# Reading an Edge: Practice Problems on a Binder for an EAL Domain

The site poses a mixed chemical problem. Exposed strands offer backbone groups that want hydrogen-bonding partners. Between them lie greasy side chains such as Val15, Val16, Leu18 and Leu29, and close by sit charged ones: Arg13, Arg31, Glu27 and Asp103. A binder has to satisfy all three at once.

The target is an EAL domain-containing protein from *Streptomyces benahoarensis*. The binder is a 94-residue helical miniprotein. Structures and outcomes here are a prediction model's opinion of the interface, not laboratory measurements.

Target sequence: MPAWRDRLRFAYRPVVNLATGTVVALEMLARPECGDVLAAARHSPGLHAELAALAVRAADRQEVLLPLHLNVYATTVAAEPGLTALCKAVHDAGRRPWEITLDIGGPFSGVPHPARGEGVALLREEGYRVCVARRPGTGRRRPRWPR

Starting binder, the first template: EDIEREARKLVRAIIRKARRNGFDYITFSDIIEALAKIASKNIGVSVEELEKLFYKQMYEDSEDVTDVDGNAIGAILDLLKSLLRFLREIIRRR

Backbone model:
């Protein structure tokens, strides 16, 4: 068993509704204590899907009932094996797609825009909320949260 | 303190910009990105490097939130105060 799984820790930070000022979800952040695992996940959709599974399981173990925000790489969403592994990981951890918002971030270089667009469409069709971050000079696309 | 006033101004500016861009919500990651972009313009450090430093500082200075009863705006303000103190220390050392 890889030792990094046992050392991986998550932080939970509030997602704040701008109209009400209230907490509507928790942002799951992997703490960097396990070295380069996060950096490796940028280039390994399978590893990233495994991190997502561990994040969802960690929330379940803490009896967190709030919806979750997961930060995911565009490379994972644009690659079918990564996309499939991510969806399976959420399902196996006992969460439904509408409980999960996927905040898709960079790096965007080297990720074909059509492949990312197809991945986003599939995730939304499955019931996930998807926000695609835009880089400098633009705001984020409007996420739908909560519906 | 001067940090408190600056943090309150930044919270309002960040929230106003988020609303203008159609955001329904804001995260701690959004706050870090916003401050890193502002600071990068002023001190010549890349946004990516500042984000890394700010995430480290956030993990050191803020606590987990696991329920709905917290003061969400207060938590954002506390994050910004922590990051501004840290940023001033970076600037002083350079």
């Amino acid at each position: 068993m890889p030792a990094w799984r046992d050392r991986l820790r998550f932080a939970y930070r509030p997602v704040v509704n701008l109209a009400t000022g209230t907490v509507v979800a928790l942002e799951m952040l992997a703490r960097p204590e396990c070295g380069d695992v996060l950096a490796a996940a940028r280039h390994s959709p399978g590893l990233h899907a495994e991190l997502a599974a561990l994040a969802v399981r960690a929330a379940d173990r803490q009896e967190v009932l709030l919806p979750l925000h997961l930060n995911v790489y565009a490379t994972t969403v644009a690659a079918e094996p990564g996309l499939t592994a991510l969806c399976k990981a959420v399902h196996d951890a006992g969460r439904r797609p509408w409980e999960i918002t996927l905040d898709i971030g960079g790096p965007f270089s080297g990720v074909p825009h059509p492949a990312r667009g197809e991945g986003v469409a599939l995730l939304r069709e499955e019931g996930y909320r998807v926000c695609v971050a835009r880089r400098p000079g633009t705001g984020r696309r409007r996420p739908r949260w909560p519906r | 303190e001067d940090i408190e006033r600056e943090a309150r101004k930044l919270v309002r500016a960040i929230i106003r910009k988020a609303r203008r861009n159609g955001f329904d919500y804001i995260t701690f990651s959004d706050i870090i990105e916003a401050l890193a972009k502002i600071a990068s313009k002023n001190i010549g450090v890349s946004v990516e490097e500042l984000e890394k430093l700010f995430y480290k500082q956030m993990y050191e200075d803020s606590e987990d939130v696991t329920d709905v009863d917290g003061n969400a705006i207060g938590a954002i303000l506390d994050l910004l105060k922590s990051l501004l103190r840290f940023l001033r220390e970076i600037i002083r050392r350079r």

In the starting model, the binder's loop from Asp24 to Thr27 lies along target residues Val15, Val16 and Leu18. Its second loop, Ser62 to Val65, meets Tyr12 and Arg13. Helix 4 covers Val16, Gly21 and Thr22.

## Mutant 1: Asp61Gly

Is Asp61Gly likely to make the binder stickier toward the target? Asp61 ends helix 3, just before the second loop, and has no steady contact with the target.

Prediction: No, likely much less sticky. The template stays as it was. The model no longer settles on a trustworthy placement for the binder. Glycine is the most flexible residue, so it may loosen the approach to the loop.

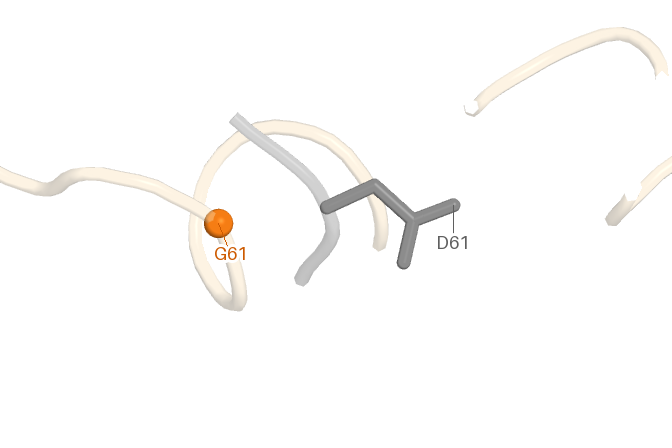
Close-up of Asp61Gly, with the old side chain gray and the new residue orange; no target residue is near enough to be drawn in blue. In every panel, a dashed line is a polar contact in that particular model; the discussion ignores those that don't recur across predictions.

## Mutant 2: Ile15Val + Tyr59Phe

Assess whether the Ile15Val + Tyr59Phe variant is likely to gain or lose affinity for the target. Ile15, in helix 1, packs on target Leu18. Tyr59, in helix 3, packs on Ala11, Leu29, Arg31 and Pro32, and its side chain hydrogen-bonds to the backbone of Ala30.

Prediction: Likely to gain affinity, so this mutant becomes the template. Val15 still packs on Leu18. Phe59 keeps its old neighbors and adds Arg13, while the binder's Tyr55 takes over the bond to Ala30's backbone. That handover may explain why losing the hydroxyl costs little, though the two mutations cannot be credited separately.

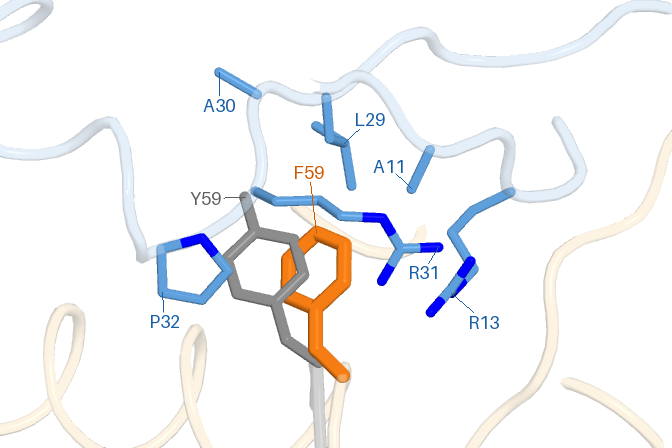
Close-up of Tyr59Phe with target residues Ala11, Arg13, Leu29, Ala30, Arg31 and Pro32.

## Mutant 3: Asp30Glu + Lys37Ser

I'm curious whether Asp30Glu + Lys37Ser is predicted to leave the target bound more firmly than the template does. Both positions are in helix 2. Asp30 only grazes target Arg142, and Lys37 has no steady contact.

Prediction: No, far less firmly, and the template stands. No reliable pose survives. Glutamate keeps the negative charge but is longer, so size may matter here; the pairing leaves that open.

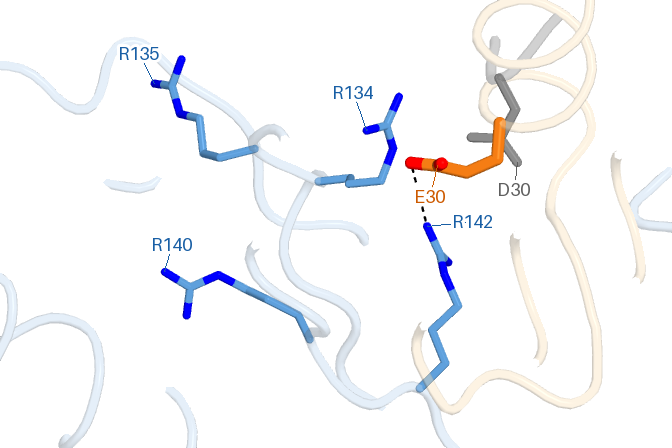
Close-up of Asp30Glu with target residues Arg134, Arg135, Arg140 and Arg142.

## Mutant 4: Phe23Met + Lys37Ser

Would you expect Phe23Met + Lys37Ser to help this binder engage the target? Phe23, in the first loop, packs on target Arg142. Lys37 again starts without a steady contact.

Prediction: Yes, it should help, and both mutations enter the template. Met23 only brushes Leu18 and Arg134, but Ser37 now packs on Trp145, as do the binder's Ile14, Lys17 and Ala34. The gain may come from this new cluster around a large aromatic side chain. Lys37Ser is evidently tolerable here, which turns suspicion for the previous result toward Asp30Glu.

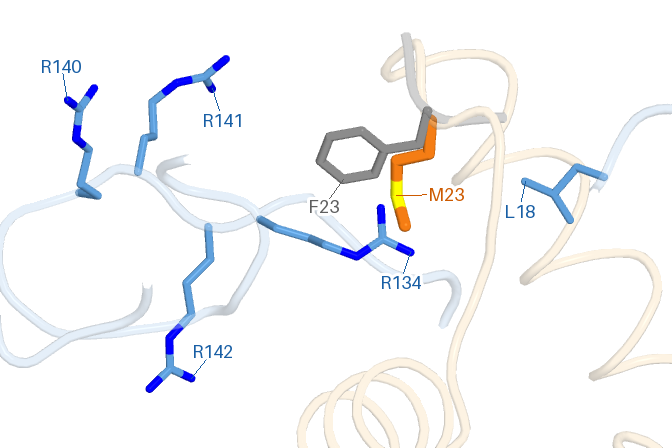
Close-up of Phe23Met with target residues Leu18, Arg134, Arg140, Arg141 and Arg142.

## Mutant 5: Met58Leu + Phe59Glu

Is Met58Leu + Phe59Glu likely to make the binder stickier toward the target? In helix 3, Met58 packs on Leu29, and Phe59 packs on Ala11, Leu29, Arg31 and Pro32.

Prediction: No, likely far less sticky; the template is kept. The modelled pose falls apart. A charged glutamate is a poor match for greasy Ala11, Leu29 and Pro32, which is the likelier problem, although Met58Leu may contribute.

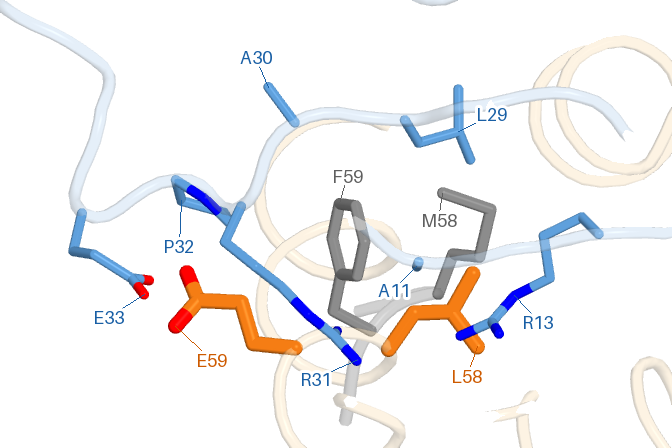
Close-up of Phe59Glu and Met58Leu with target residues Ala11, Arg13, Leu29, Ala30, Arg31, Pro32 and Glu33.

## Mutant 6: Asp69Met + Ala72Pro

Assess whether the Asp69Met + Ala72Pro variant is likely to gain or lose affinity for the target. Asp69, in the loop before helix 4, has no steady contact. Ala72, in helix 4, packs on Val16, Thr22 and Val23.

Prediction: Likely to lose affinity, so the template does not change. Met69 gains packing on Val23 and Leu66, but Pro72 keeps only Val23. The pose shifts, and Tyr25 loses its hydrogen bond to Asp103. Proline fits poorly within a helix, which may be part of the trouble.

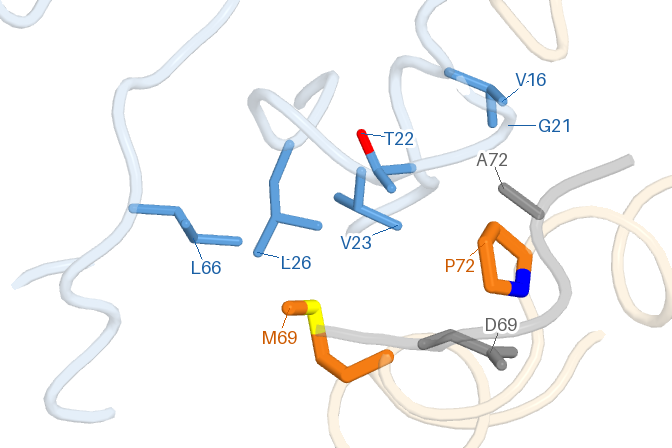
Close-up of Ala72Pro and Asp69Met with target residues Val16, Gly21, Thr22, Val23, Leu26 and Leu66.

## Mutant 7: Asp69Met

I'd appreciate your insight: is Asp69Met, now alone, predicted to leave the target bound more firmly than the template does? Asp69 still starts with no steady contact.

Prediction: No, far less firmly, and Asp69 stays in the template. Met69 again packs on Val23 and Leu66, so added greasy contact does not rescue the design. The contacts do not explain the loss, but proline 72 cannot be solely to blame for the previous one.

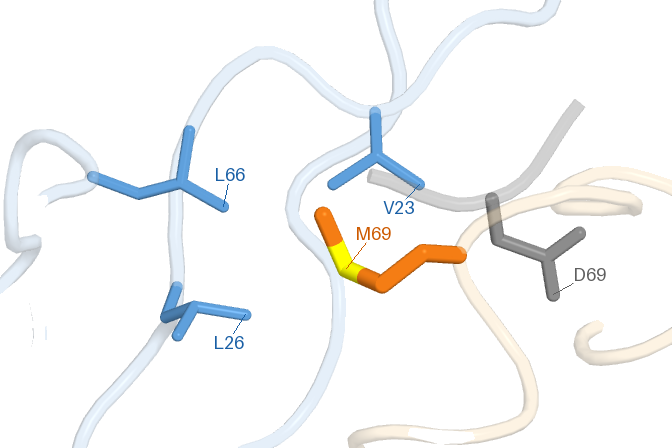
Close-up of Asp69Met with target residues Val23, Leu26 and Leu66.

## Mutant 8: Phe28Leu + Glu63Asp

Would you expect Phe28Leu + Glu63Asp to help this binder engage the target? Phe28, in helix 2, packs on Arg13 and Pro14, and its backbone hydrogen-bonds to Glu27. Glu63, in the second loop, just grazes Tyr12 and Arg13.

Prediction: No, it should badly hinder engagement; the template is retained. The model loses its confident placement. Leucine is smaller than phenylalanine and not aromatic, so it may cover Arg13 and Pro14 less well, but Glu63Asp changes at the same time.

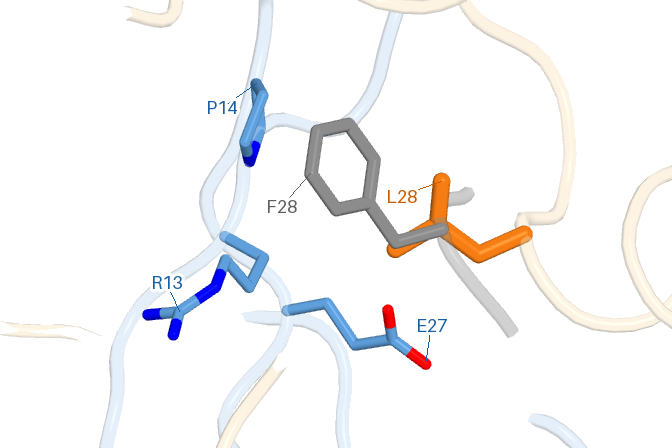
Close-up of Phe28Leu, laid onto the earlier design's pose, with target residues Arg13, Pro14 and Glu27.

## Mutant 9: Asp30Met + Glu48Asp

Is Asp30Met + Glu48Asp likely to make the binder stickier toward the target? In the current template, Asp30 forms a salt bridge with target Arg134. Glu48, in helix 3, has no steady contact.

Prediction: No, likely far less sticky, and the template holds. Again no dependable pose emerges. Methionine has no charge to offer an arginine. Charge cannot be the whole story, since Asp30Glu kept it and also fared badly in its pair.

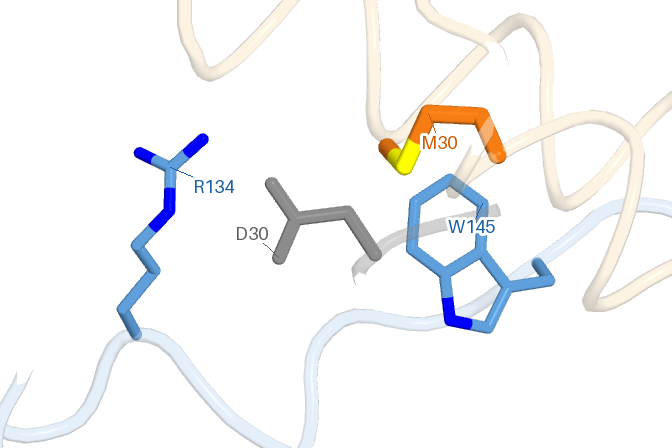
Close-up of Asp30Met, laid onto the earlier design's pose, with target residues Arg134 and Trp145.

## Mutant 10: Lys17Ala + Phe59Tyr

Assess whether the Lys17Ala + Phe59Tyr variant is likely to gain or lose affinity for the target. Lys17, in helix 1, packs on Trp145. Phe59 packs on Ala11, Leu29, Arg31 and Pro32.

Prediction: Likely neither; affinity probably holds, and the template is not replaced. Ala17 still packs on Trp145. Tyr59 keeps the same packing and regains the bond to Ala30's backbone, while Tyr55 gives its own up. This looks like an even trade, with either aromatic ring suiting this spot.

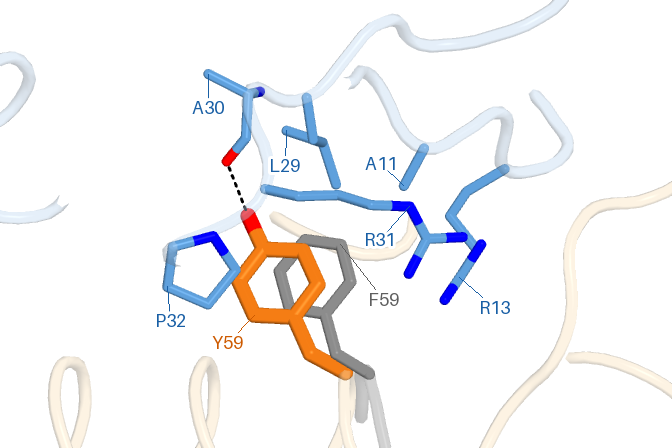
Close-up of Phe59Tyr with target residues Ala11, Arg13, Leu29, Ala30, Arg31 and Pro32.

## Mutant 11: Ser62Ala

I'm curious whether Ser62Ala is predicted to leave the target bound more firmly than the template does. Ser62, in the second loop, hydrogen-bonds to Arg13 through both its backbone and its side chain.

Prediction: No, far less firmly; Ser62 remains in the template. Ala62 only grazes Arg13, and both bonds vanish. Nearby, Asp64 loses its contacts with Tyr12, and Val65 no longer packs on Leu26. Alanine lacks the hydroxyl needed for the side-chain bond, and the loop seems to suffer with it.

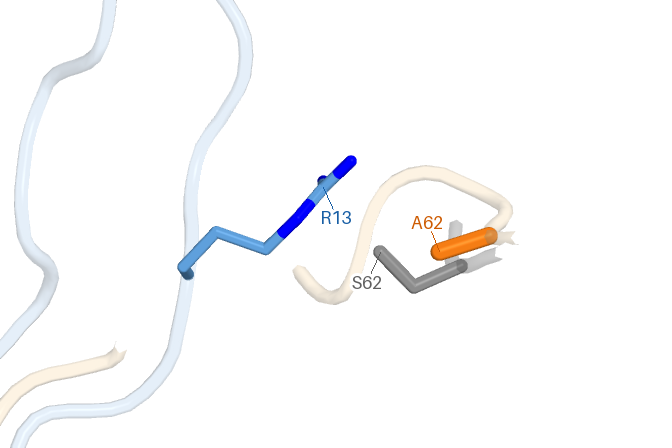
Close-up of Ser62Ala with target residue Arg13.

## Mutant 12: Arg19His + Asn21Phe

Would you expect Arg19His + Asn21Phe to help this binder engage the target? Both sit toward the end of helix 1. Arg19 packs on Leu18 and its side chain hydrogen-bonds to that residue's backbone; Asn21 merely touches Pro143.

Prediction: No, it should hinder engagement, so the template stays. His19 has no steady contact, Phe21 only skims Arg142, and Val15 loses Leu18. Histidine is shorter than arginine and may not reach, though Asn21Phe could share the blame.

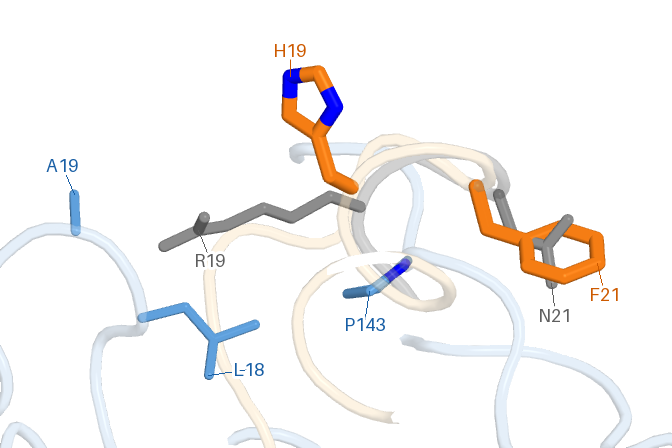
Close-up of Asn21Phe and Arg19His with target residues Leu18, Ala19 and Pro143.

## Mutant 13: Met23Thr + Glu48Leu

Is Met23Thr + Glu48Leu likely to make the binder stickier toward the target? Met23 only brushes Leu18 and Arg134, and Glu48 touches nothing steadily.

Prediction: No, likely far less sticky; the template is unchanged. Thr23 packs on Arg142 and Leu48 finds no contact. Elsewhere, Ile14 and Lys17 let go of Trp145, and Tyr25 loses its bond to Asp103. Those losses fit the result, but which mutation causes them is unclear.

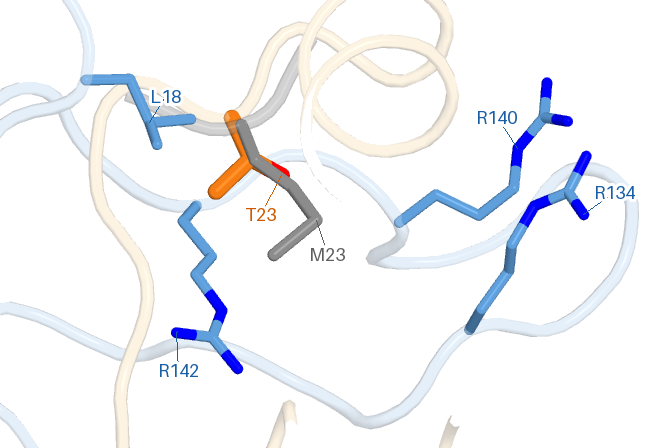
Close-up of Met23Thr with target residues Leu18, Arg134, Arg140 and Arg142.

## Mutant 14: Glu33Gln + Ile38Val

Assess whether the Glu33Gln + Ile38Val variant is likely to gain or lose affinity for the target. Both positions are in helix 2. Glu33 grazes Trp145, and Ile38 packs on it.

Prediction: Likely to lose affinity, and the template carries on. Neither new residue holds a steady contact, and Ile14, Lys17 and Ala34 all leave Trp145, though Tyr25 now packs there. Valine is smaller than isoleucine, which may weaken the cluster; Glu33Gln cannot be excluded.

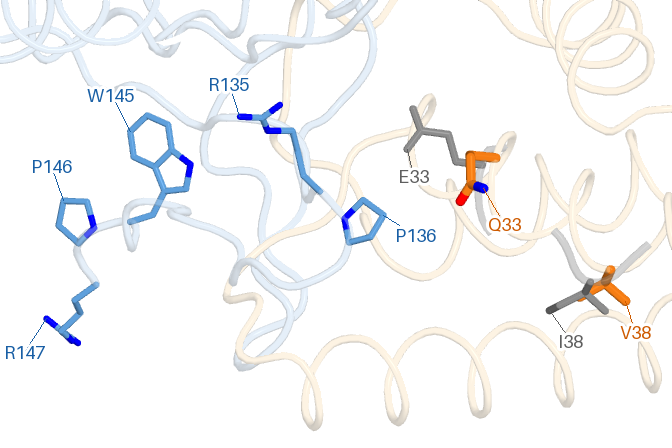
Close-up of Glu33Gln and Ile38Val with target residues Arg135, Pro136, Trp145, Pro146 and Arg147.

## Mutant 15: Asp64Phe + Val65Gly

I'd appreciate your insight: is Asp64Phe + Val65Gly predicted to leave the target bound more firmly than the template does? In the second loop, Asp64 forms salt bridges with Arg13 and Arg31 and hydrogen-bonds to Tyr12's backbone. Val65 pairs backbone to backbone with Tyr12 and packs on Pro14 and Leu26.

Prediction: No, far less firmly, so the template survives. Phe64 packs on Arg13, Gly65 barely meets it, and Ser62 loses both bonds to Arg13. Phenylalanine has no charge to pair with two arginines, a probable cost, while Val65Gly also strips away greasy surface.

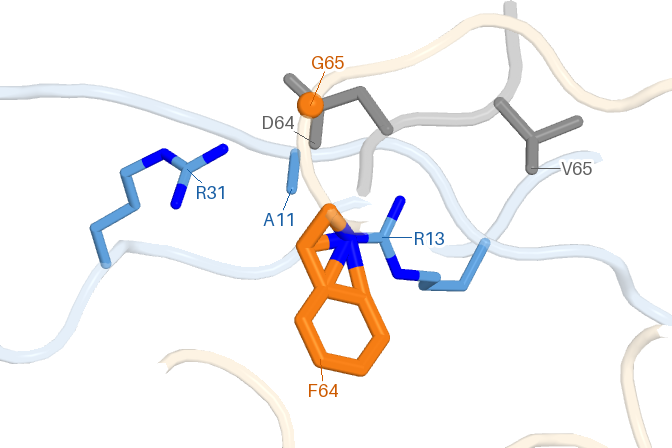
Close-up of Asp64Phe and Val65Gly, the old binder laid onto the new pose, with target residues Ala11, Arg13 and Arg31.

## Mutant 16: Phe86Leu

Would you expect Phe86Leu to help this binder engage the target? Phe86 lies far along helix 4, without a steady target contact.

Prediction: Yes, it should help, and Leu86 joins the template. Leu86 makes no steady contact either. Met58 gains packing on Arg13, while Ser37 loses Trp145 and Tyr55 loses Leu29 and Ala30. The contacts do not account for the gain.

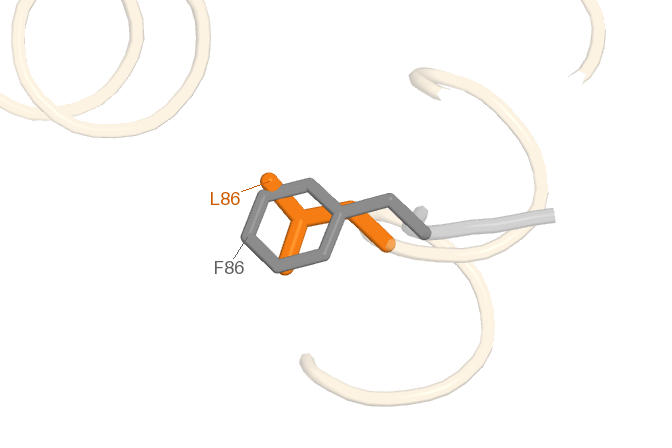
Close-up of Phe86Leu, with no target residue near enough to be drawn.

## The final design

This last mutant is the overall best, predicted to be far better than the start. It carries Ile15Val, Phe23Met, Lys37Ser, Tyr59Phe and Phe86Leu.

Final binder sequence: EDIEREARKLVRAIVRKARRNGMDYITFSDIIEALASIASKNIGVSVEELEKLFYKQMFEDSEDVTDVDGNAIGAILDLLKSLLRLLREIIRRR

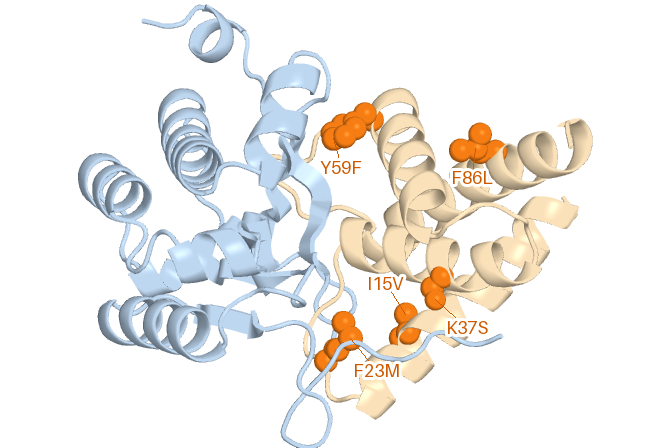
The whole final complex, target pale blue and binder pale orange, with side chains that differ from the start shown as orange spheres.

## What this target wants from a binder

The predictions favor a polar, acidic second loop. Ser62 is the clearest case, since changing it alone costs the bonds to Arg13. Asp64 answers Arg13 and Arg31, and Val65 supplies backbone pairing and greasy cover, though those two were only tested together.

Position 59 favors an aromatic ring: phenylalanine and tyrosine both serve against Ala11, Leu29 and Pro32, while glutamate fails in company with Met58Leu. Phe28 and Arg19 also look worth keeping, with the doubt that each changed alongside another residue. Asp30 tolerates neither glutamate nor methionine in the pairs tried.

Around Trp145, the predictions favor packing from helices 1 and 2, and position 17 accepts lysine or alanine. At position 23, methionine arrives with a gain and threonine with a loss, each in a pair.

Avoid glycine at 61 and methionine at 69, even though neither original aspartate touches the target steadily. Phe86Leu teaches the same caution from the other side: residues away from the interface can matter, and a contact list does not always say why. The first loop's backbone pairing with Val16 and Leu18 persists in the final model, but Asp24 and Ile26 were never varied, so their importance remains an inference.